# Minibinder variants against a Paenibacillus HTH LytTR-type domain-containing protein

Target sequence: MNVVMAEKDVFEGFEPVKDAFFFRTGSHGLVSFYGRNYTKKKRMSVEELNSLVTHPSFVRVSLQCYVNTSKIAATENHLIYFRDKISYPLTLSVSRRQEQKVKKLLAN

Starting minibinder: DELRRRIEELERLAGKSSQAFFWQFDQLAHDYEGEIRGIVEEVARRVRGISPRIHRRLEELLRDEAFFEGEYVIPYDD

Predicted starting complex, target first:
């Protein structure tokens, strides 16, 4: 058995606002969700996607990339960190402009 | 040569952390969607002598239509 043949509902209780660090929209309604120890690619309806991209917890950092602000641990040097910097860090690269946008949101 | 640098980083990560490896691998797959099959083949070749576990996972992905065209879940189980 291999990991990519896992059942569709491995994450049956999956709640993007609760569980995902960030997501990226793709073609044909496919969305890639990045979590603490997984990646999940799921086809979403137009209605589901619209609800997700407008949710207050997510901030758009590029055309196709939305970051869960409740999961951000730090921002520094054009990176968003989702875990501390001491262990092997989980990071997302962002532009300088988008980093400042995120910093302002976190500062209130 | 951004792609080459990212592949070299994946090779480095394969010797250190499968979680960090797959975290960056999946972002690369998103960024280079149209070329991903060739990229996975190249990365699998490079990590074979570094991480047999990651190599096996990549070989499994190459056989999985869902990874390339549909819905999937890849847990980082190290």
């Amino acid at each position: 058995m291999n990991v990519v043949m896992a059942e569709k509902d491995v994450f049956e209780g999956f709640e993007p606002v609760k569980d995902a660090f960030f997501f990226r929209t793709g073609s044909h309604g496919l969305v890639s969700f990045y979590g603490r120890n997984y990646t999940k690619k799921k086809r979403m309806s137009v209605e589901e996607l619209n609800s997700l991209v407008t949710h207050p917890s997510f901030v758009r950092v590029s055309l196709q990339c939305y970051v869960n602000t409740s999961k951000i641990a730090a921002t520094e040097n054009h990176l968003i960190y989702f875990r501390d910097k001491i262990s092997y860090p989980l990071t997302l690269s962002v532009s300088r402009r988008q980093e400042q946008k995120v910093k302002k949101l976190l500062a209130n | 040569d951004e792609l080459r640098r990212r592949i070299e980083e994946l090779e480095r990560l394969a010797g250190k952390s499968s979680q960090a490896f797959f975290w960056q691998f999946d972002q690369l797959a998103h960024d280079y969607e149209g070329e991903i099959r060739g990229i996975v083949e190249e990365v699998a070749r490079r990590v074979r002598g570094i991480s047999p576990r990651i190599h096996r996972r990549l070989e499994e992905l190459l056989r999985d239509e869902a990874f390339f065209e549909g819905e999937y879940v890849i847990p980082y189980d190290d």

All structures and effects on binding described here were computed, and none was measured.

## 1. Q19R

With Q19R, the complex was predicted to be more tightly bound than with the starting design. Q19, in the binder's second helix, had hydrogen bonded to target R83 and the backbone of target R36. Arginine gave up the R83 bond, kept the other, formed a salt bridge with target D84 and lay against target I86 and L90.

Its charged tip and long aliphatic stem probably suited a loop acid flanked by hydrophobic residues. This variant became the parent, the best design so far and the basis for further substitutions.

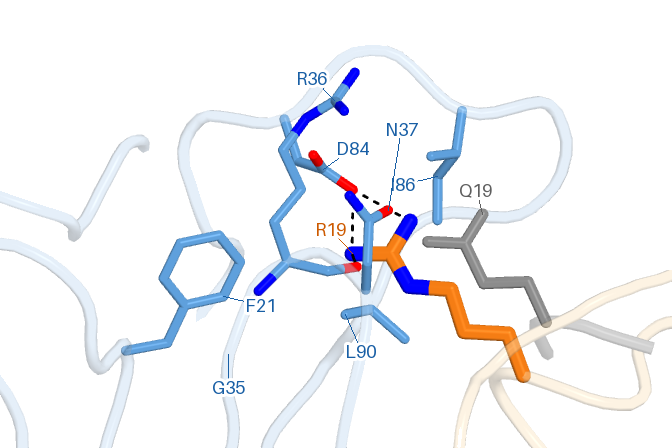
Q19R near target R36, D84, I86 and L90, with the old side chain in gray, the new one in orange and target residues in blue. Throughout, dashed lines are the polar contacts of just the one model drawn; the text follows the consensus of the predictions, so the two can differ.

## 2. L61F+Y76G

After L61F+Y76G, the predicted affinity for the target was lower. L61, in the binder's fourth helix, had made no consistent target contact. Y76, in its C-terminal loop, had rested against target N37, Y38 and T39, with hydrogen bonds to N37 and T39.

The variant could not be placed reliably on the target. Exchanging an aromatic ring for flexible glycine may have loosened the tail, but the two substitutions were not separated.

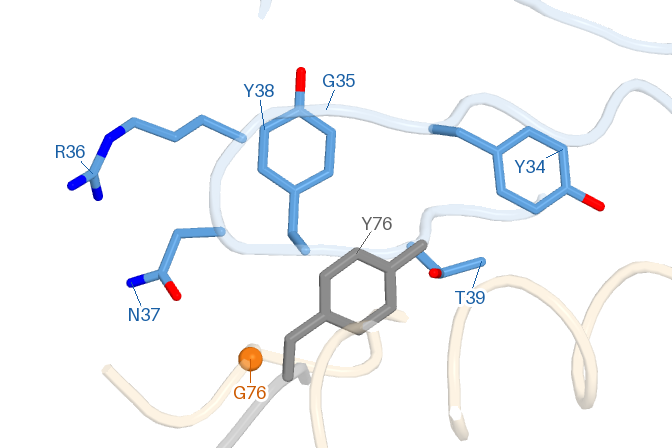
Y76G beside target N37, Y38 and T39.

## 3. G70S

The computed binding outlook for G70S was negative. G70, in the loop leading into the binder's strand, had only grazed target L30, K41 and R43, and the serine variant had no dependable docked structure. Such light contacts do not explain the loss, although the loop may need a backbone conformation that glycine adopts more easily.

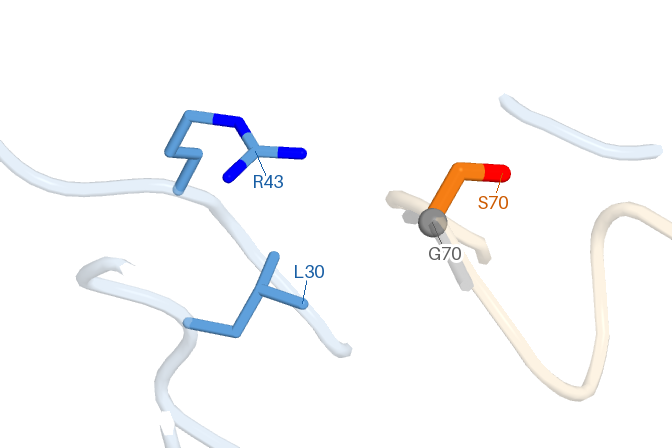
G70S near target L30 and R43.

## 4. R19D

Relative to the parent, R19D was predicted to reduce binding sharply. No trustworthy model of the complex emerged. Aspartate is too short to cover target I86 and L90 as arginine had, and it would bring a negative charge toward target D84, so both reach and charge probably counted against it.

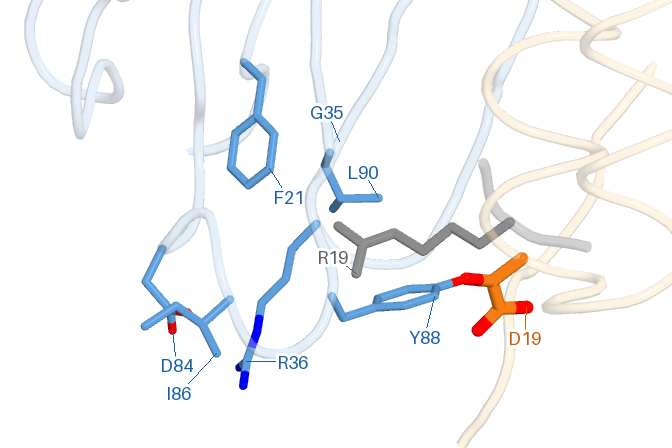
R19D among target R36, D84, I86 and L90.

## 5. K16M+S17F

With K16M+S17F, the modelled complex seemed more loosely bound. Both binder residues had faced target Y88: K16 lightly, from the end of the first helix, and S17 more closely, from the following loop.

Hydrophobic side chains can pack well against tyrosine, but this pair left the binder's position uncertain. Crowding at the turn is one possible cause, and neither substitution was tested alone.

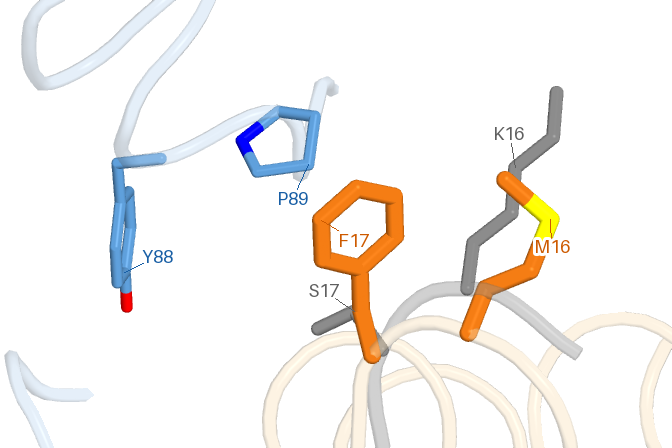
K16M+S17F next to target Y88 and P89.

## 6. E71Q+I74V

After E71Q+I74V, the expected affinity was much lower. E71, just before the binder's strand, had lain against target K42 and R43 and hydrogen bonded to the R43 backbone. I74, within the strand, had paired backbone to backbone with target T39.

The variant removed a charge and a methyl group from this segment, and its placement was unresolved. This comparison alone could not apportion the loss.

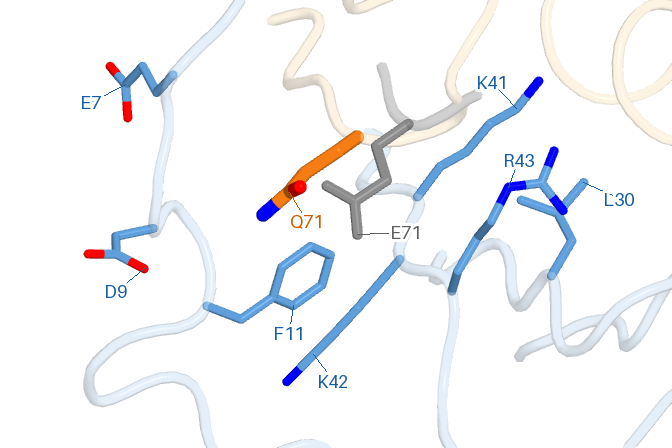
E71Q near target K41, K42 and R43.

## 7. I74V

For I74V alone, the predicted binding outlook was negative, and no reliable complex was obtained. Valine favors strands and retains the backbone groups that had bonded to target T39, so that contact does not explain the result. Isoleucine's extra methyl group may have supplied packing that steadied the binder's strand.

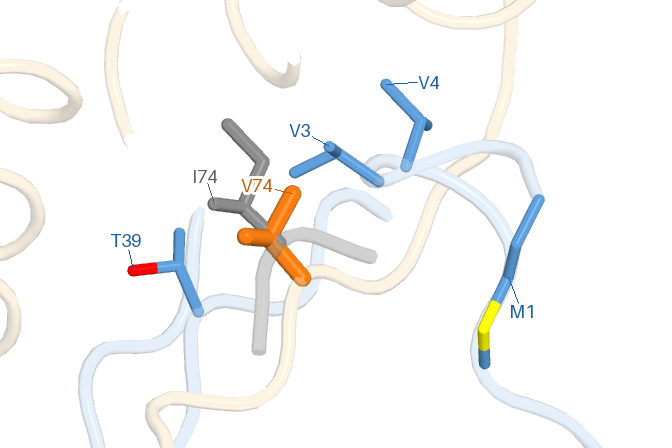
I74V near target V3, V4 and T39.

## 8. E71Q

On its own, E71Q greatly reduced computed binding relative to the parent, so it was sufficient for a loss as large in kind as the double variant's. The binder again lacked a well-defined position.

Glutamine keeps glutamate's shape and can still hydrogen bond, but it is neutral. Attraction to target K42 and R43 was therefore the likely missing element, even though the parent showed no salt bridge there.

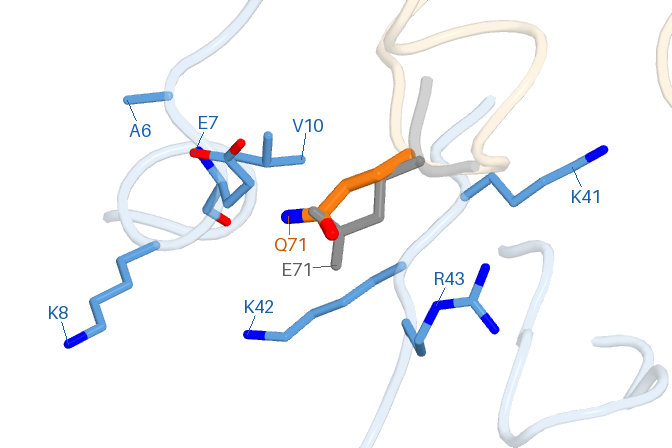
E71Q alongside target K41, K42 and R43.

## 9. I74E

With I74E, the complex was predicted to be more loosely bound, and its arrangement was uncertain. Glutamate is less suited to a strand than isoleucine and would put a charge beside the backbone pairing with target T39. Together with the valine result, this suggested that both the hydrophobicity and the size of binder I74 mattered.

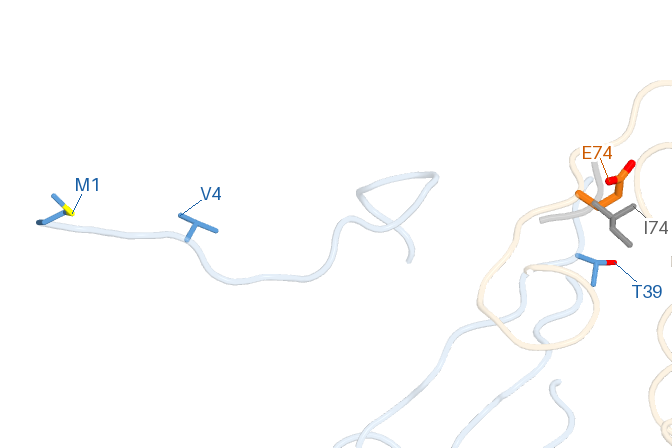
I74E near target M1, V4 and T39.

## 10. A20F+D64Y

After A20F+D64Y, the modelled affinity was lower. In the binder's second helix, A20 had touched target Y88, and phenylalanine reached target L90 as well. Binder loop residue D64 had no regular partner, whereas tyrosine met target V4 and M5 and hydrogen bonded to the backbone of target A6. Binder R57 and V73 also picked up target V3 and V10, respectively.

These added contacts do not explain the decline, which could not be assigned to either substitution. A larger interface was not automatically favored.

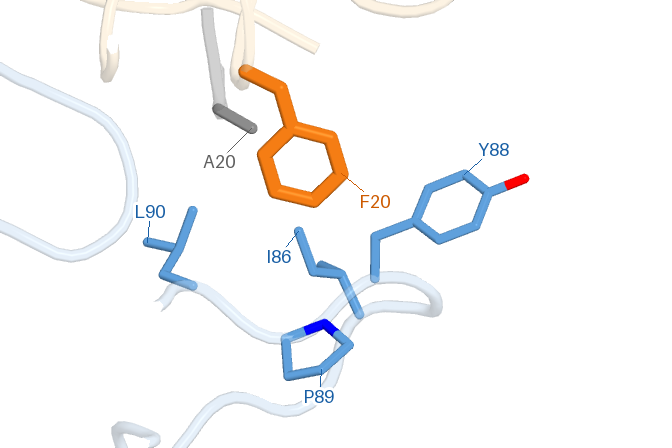
A20F beside target Y88 and L90.

## 11. R19N

The expected binding outlook for R19N was negative, with no convincing docked model. Asparagine is short and neutral, so it could not form the salt bridge with target D84 and would offer little surface to target I86 and L90. Its milder loss than aspartate's was consistent with a preference for positive charge at binder position 19.

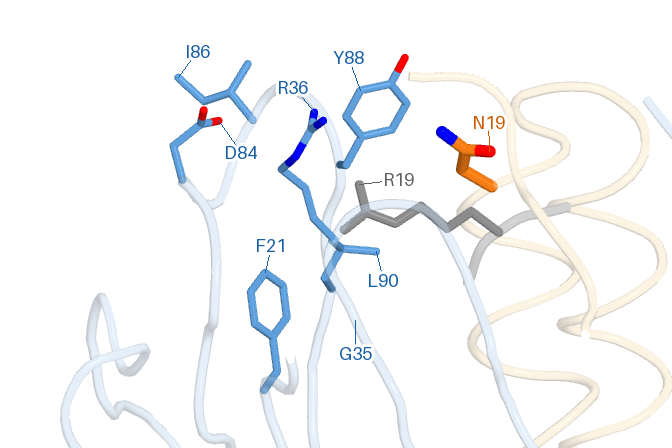
R19N among target R36, D84, I86 and L90.

## 12. Y72E

Compared with the parent, Y72E was predicted to weaken binding greatly. Y72, in the binder's strand, had paired with the backbone of target K41 and also packed against that residue. The variant could not be docked with any certainty.

Glutamate might seem a natural partner for lysine, but the result suggested that a broad ring against the lysine's aliphatic stem was worth more than an opposite charge.

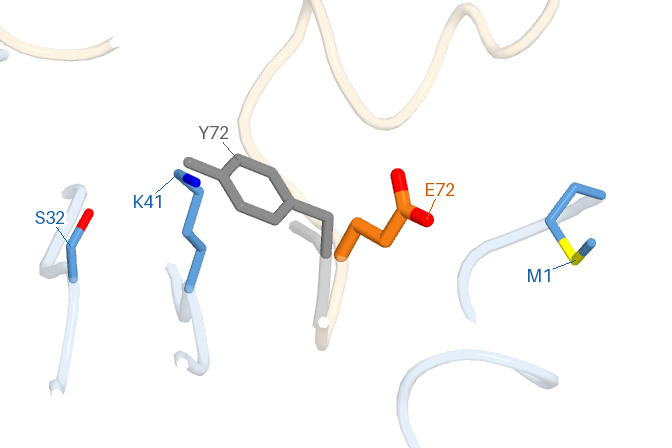
Y72E near target S32 and K41.

## 13. E71A

With E71A, the computed complex seemed far more loosely bound, and the binder's location was poorly defined. Alanine removes the charge and most of the side chain that had lain along target K42 and R43. As with glutamine, the loss pointed to a need for the carboxylate.

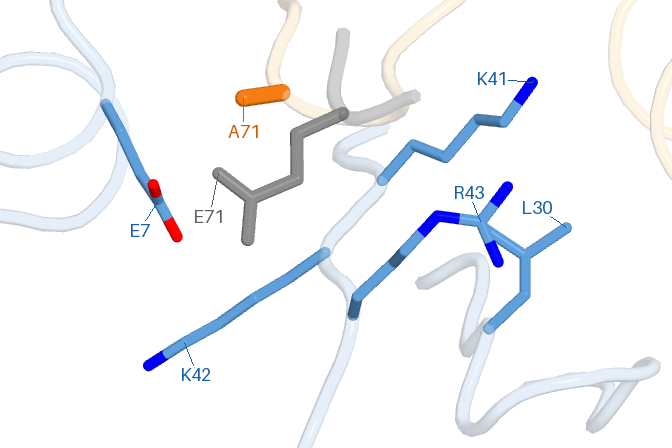
E71A near target K41, K42 and R43.

## 14. D26M

After D26M, the predicted affinity was much higher. D26, in the binder's second helix, had packed against target Y34 and T39. Methionine kept the T39 packing and met Y34 through a backbone hydrogen bond, a bond also seen in the starting design. Elsewhere, binder Y76 bonded to the backbone of target Y38, and binder R19 came close to the like-charged target R36.

These modest shifts hardly account for so large a gain. A plausible reason is that burying aspartate against an uncharged strand surface costs it its hydration, a penalty methionine avoids. Q19R+D26M became the parent.

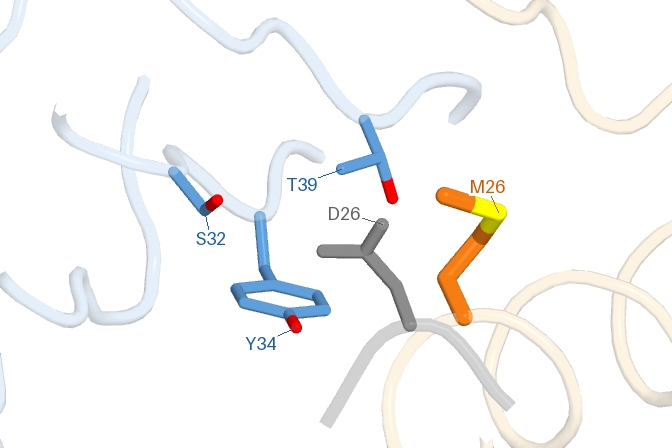
D26M against target S32, Y34 and T39.

## 15. D77W

The modelled binding outlook for D77W was negative. D77, in the binder's C-terminal loop, had brushed target N37, while tryptophan found no lasting partner. Binder M26 and Q27 gained contacts with target Y34, and binder Y76 with the backbone of target T39, but binder W23 no longer packed against target T91. The large ring was probably left exposed, with nothing to offset its cost.

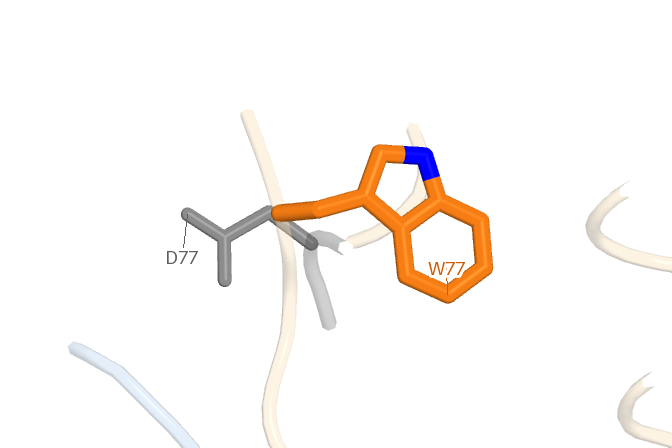
D77W, with no target residue close enough to be drawn.

## 16. Y72E with M26 present

Tried on the new parent, Y72E again reduced predicted binding severely. This time the complex could be modelled. Binder E72 kept the backbone pairing with target K41 but lost the packing against it, and formed no salt bridge.

New backbone hydrogen bonds from binder F67 to target K41 and from binder E69 to target R43 did not compensate. This supported the inference that the tyrosine ring mattered beyond strand pairing.

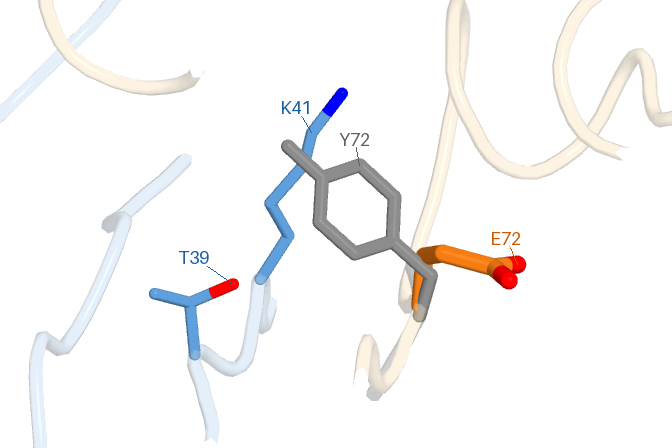
Y72E near target T39 and K41.

## 17. E71K

With E71K, the complex was expected to be much more loosely bound, and no credible binding mode was found. Lysine would place a positive charge beside target K42 and R43. Glutamine, alanine and lysine had now all caused large predicted losses, and the lack of negative charge was their most evident common feature.

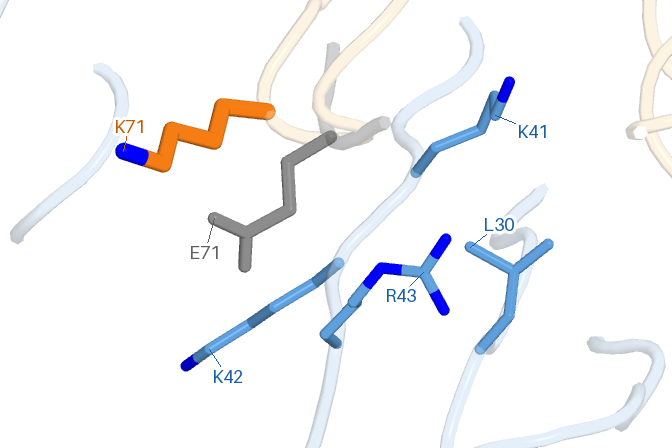
E71K beside target K41, K42 and R43.

## 18. H30F+D64N

After H30F+D64N, the computed affinity was higher. H30, in the binder's second helix, had packed only on target R24, whereas phenylalanine also covered target T25, G26 and Q64. In the binder's loop, N64 reached target V4, where D64 had made no persistent contact. Binder D77 added a backbone hydrogen bond to target N37.

A flat, nonpolar ring may suit the surface opened up by target G26, and a neutral amide may sit more easily beside valine than an acid does. Neither substitution was isolated, and both were carried into the parent.

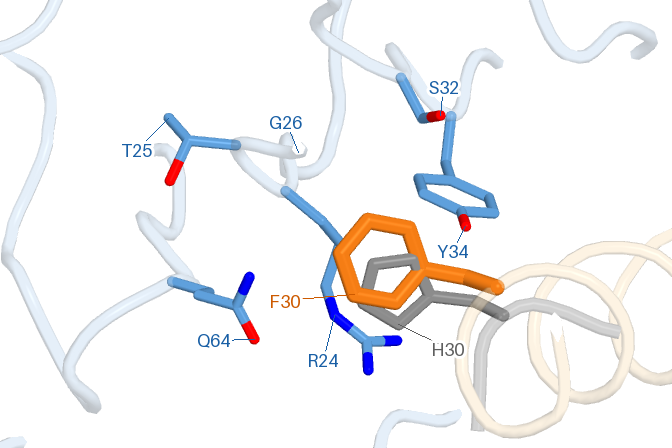
H30F over target R24, T25, G26 and Q64.

## 19. E33R

Relative to the parent, E33R did essentially nothing to predicted binding. Binder loop residue E33 had skimmed target K41, and arginine made an equally faint contact with target Q64. Binder A66 also gained packing on target M5. The tolerated charge reversal suggested a peripheral position, and the substitution was not kept.

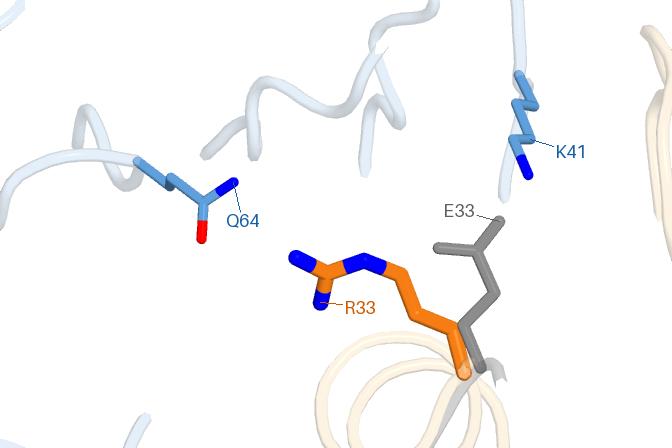
E33R near target K41 and Q64.

## Final design

The best design was Q19R+D26M+H30F+D64N. It was predicted to bind far better than the starting minibinder, with a confidently modelled interface.

Final sequence: DELRRRIEELERLAGKSSRAFFWQFMQLAFDYEGEIRGIVEEVARRVRGISPRIHRRLEELLRNEAFFEGEYVIPYDD

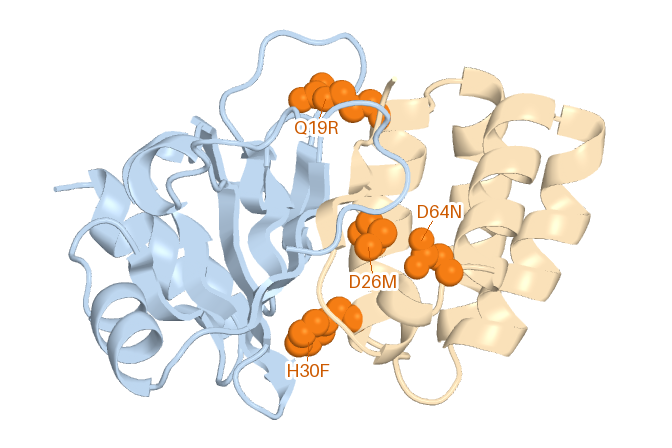
The final complex, with the target in pale blue, the binder in pale orange and side chains that differ from the start as orange spheres.

## What the predictions favor for this target

The predictions favored a binder that lays a helix across the target's strands and pairs a short strand with target T39 and K41. On the helix, position 19 favored long, positive arginine reaching target D84, I86 and L90. Methionine in place of aspartate at 26, beside target Y34 and T39, gave the largest predicted gain. Phenylalanine at 30 was favored together with asparagine at 64. Binder W23, set against target F21, F22, Y34, F82 and L90, and binder D31, salt bridged to target R24, also formed part of the interface but were never varied.

In and around the binder's strand, the predictions favored glycine at 70, glutamate at 71 beside target K42 and R43, tyrosine at 72 against target K41, and isoleucine at 74. Tyrosine at 76 also seemed worth keeping, although it was changed only in a pair.

They disfavored short or acidic side chains at binder position 19, loss of the negative charge at 71, and glutamate at 72 or 74. Adding aromatic bulk at the margins, as in D77W, K16M+S17F and A20F+D64Y, also lowered predicted binding, even in the case where it created new contacts.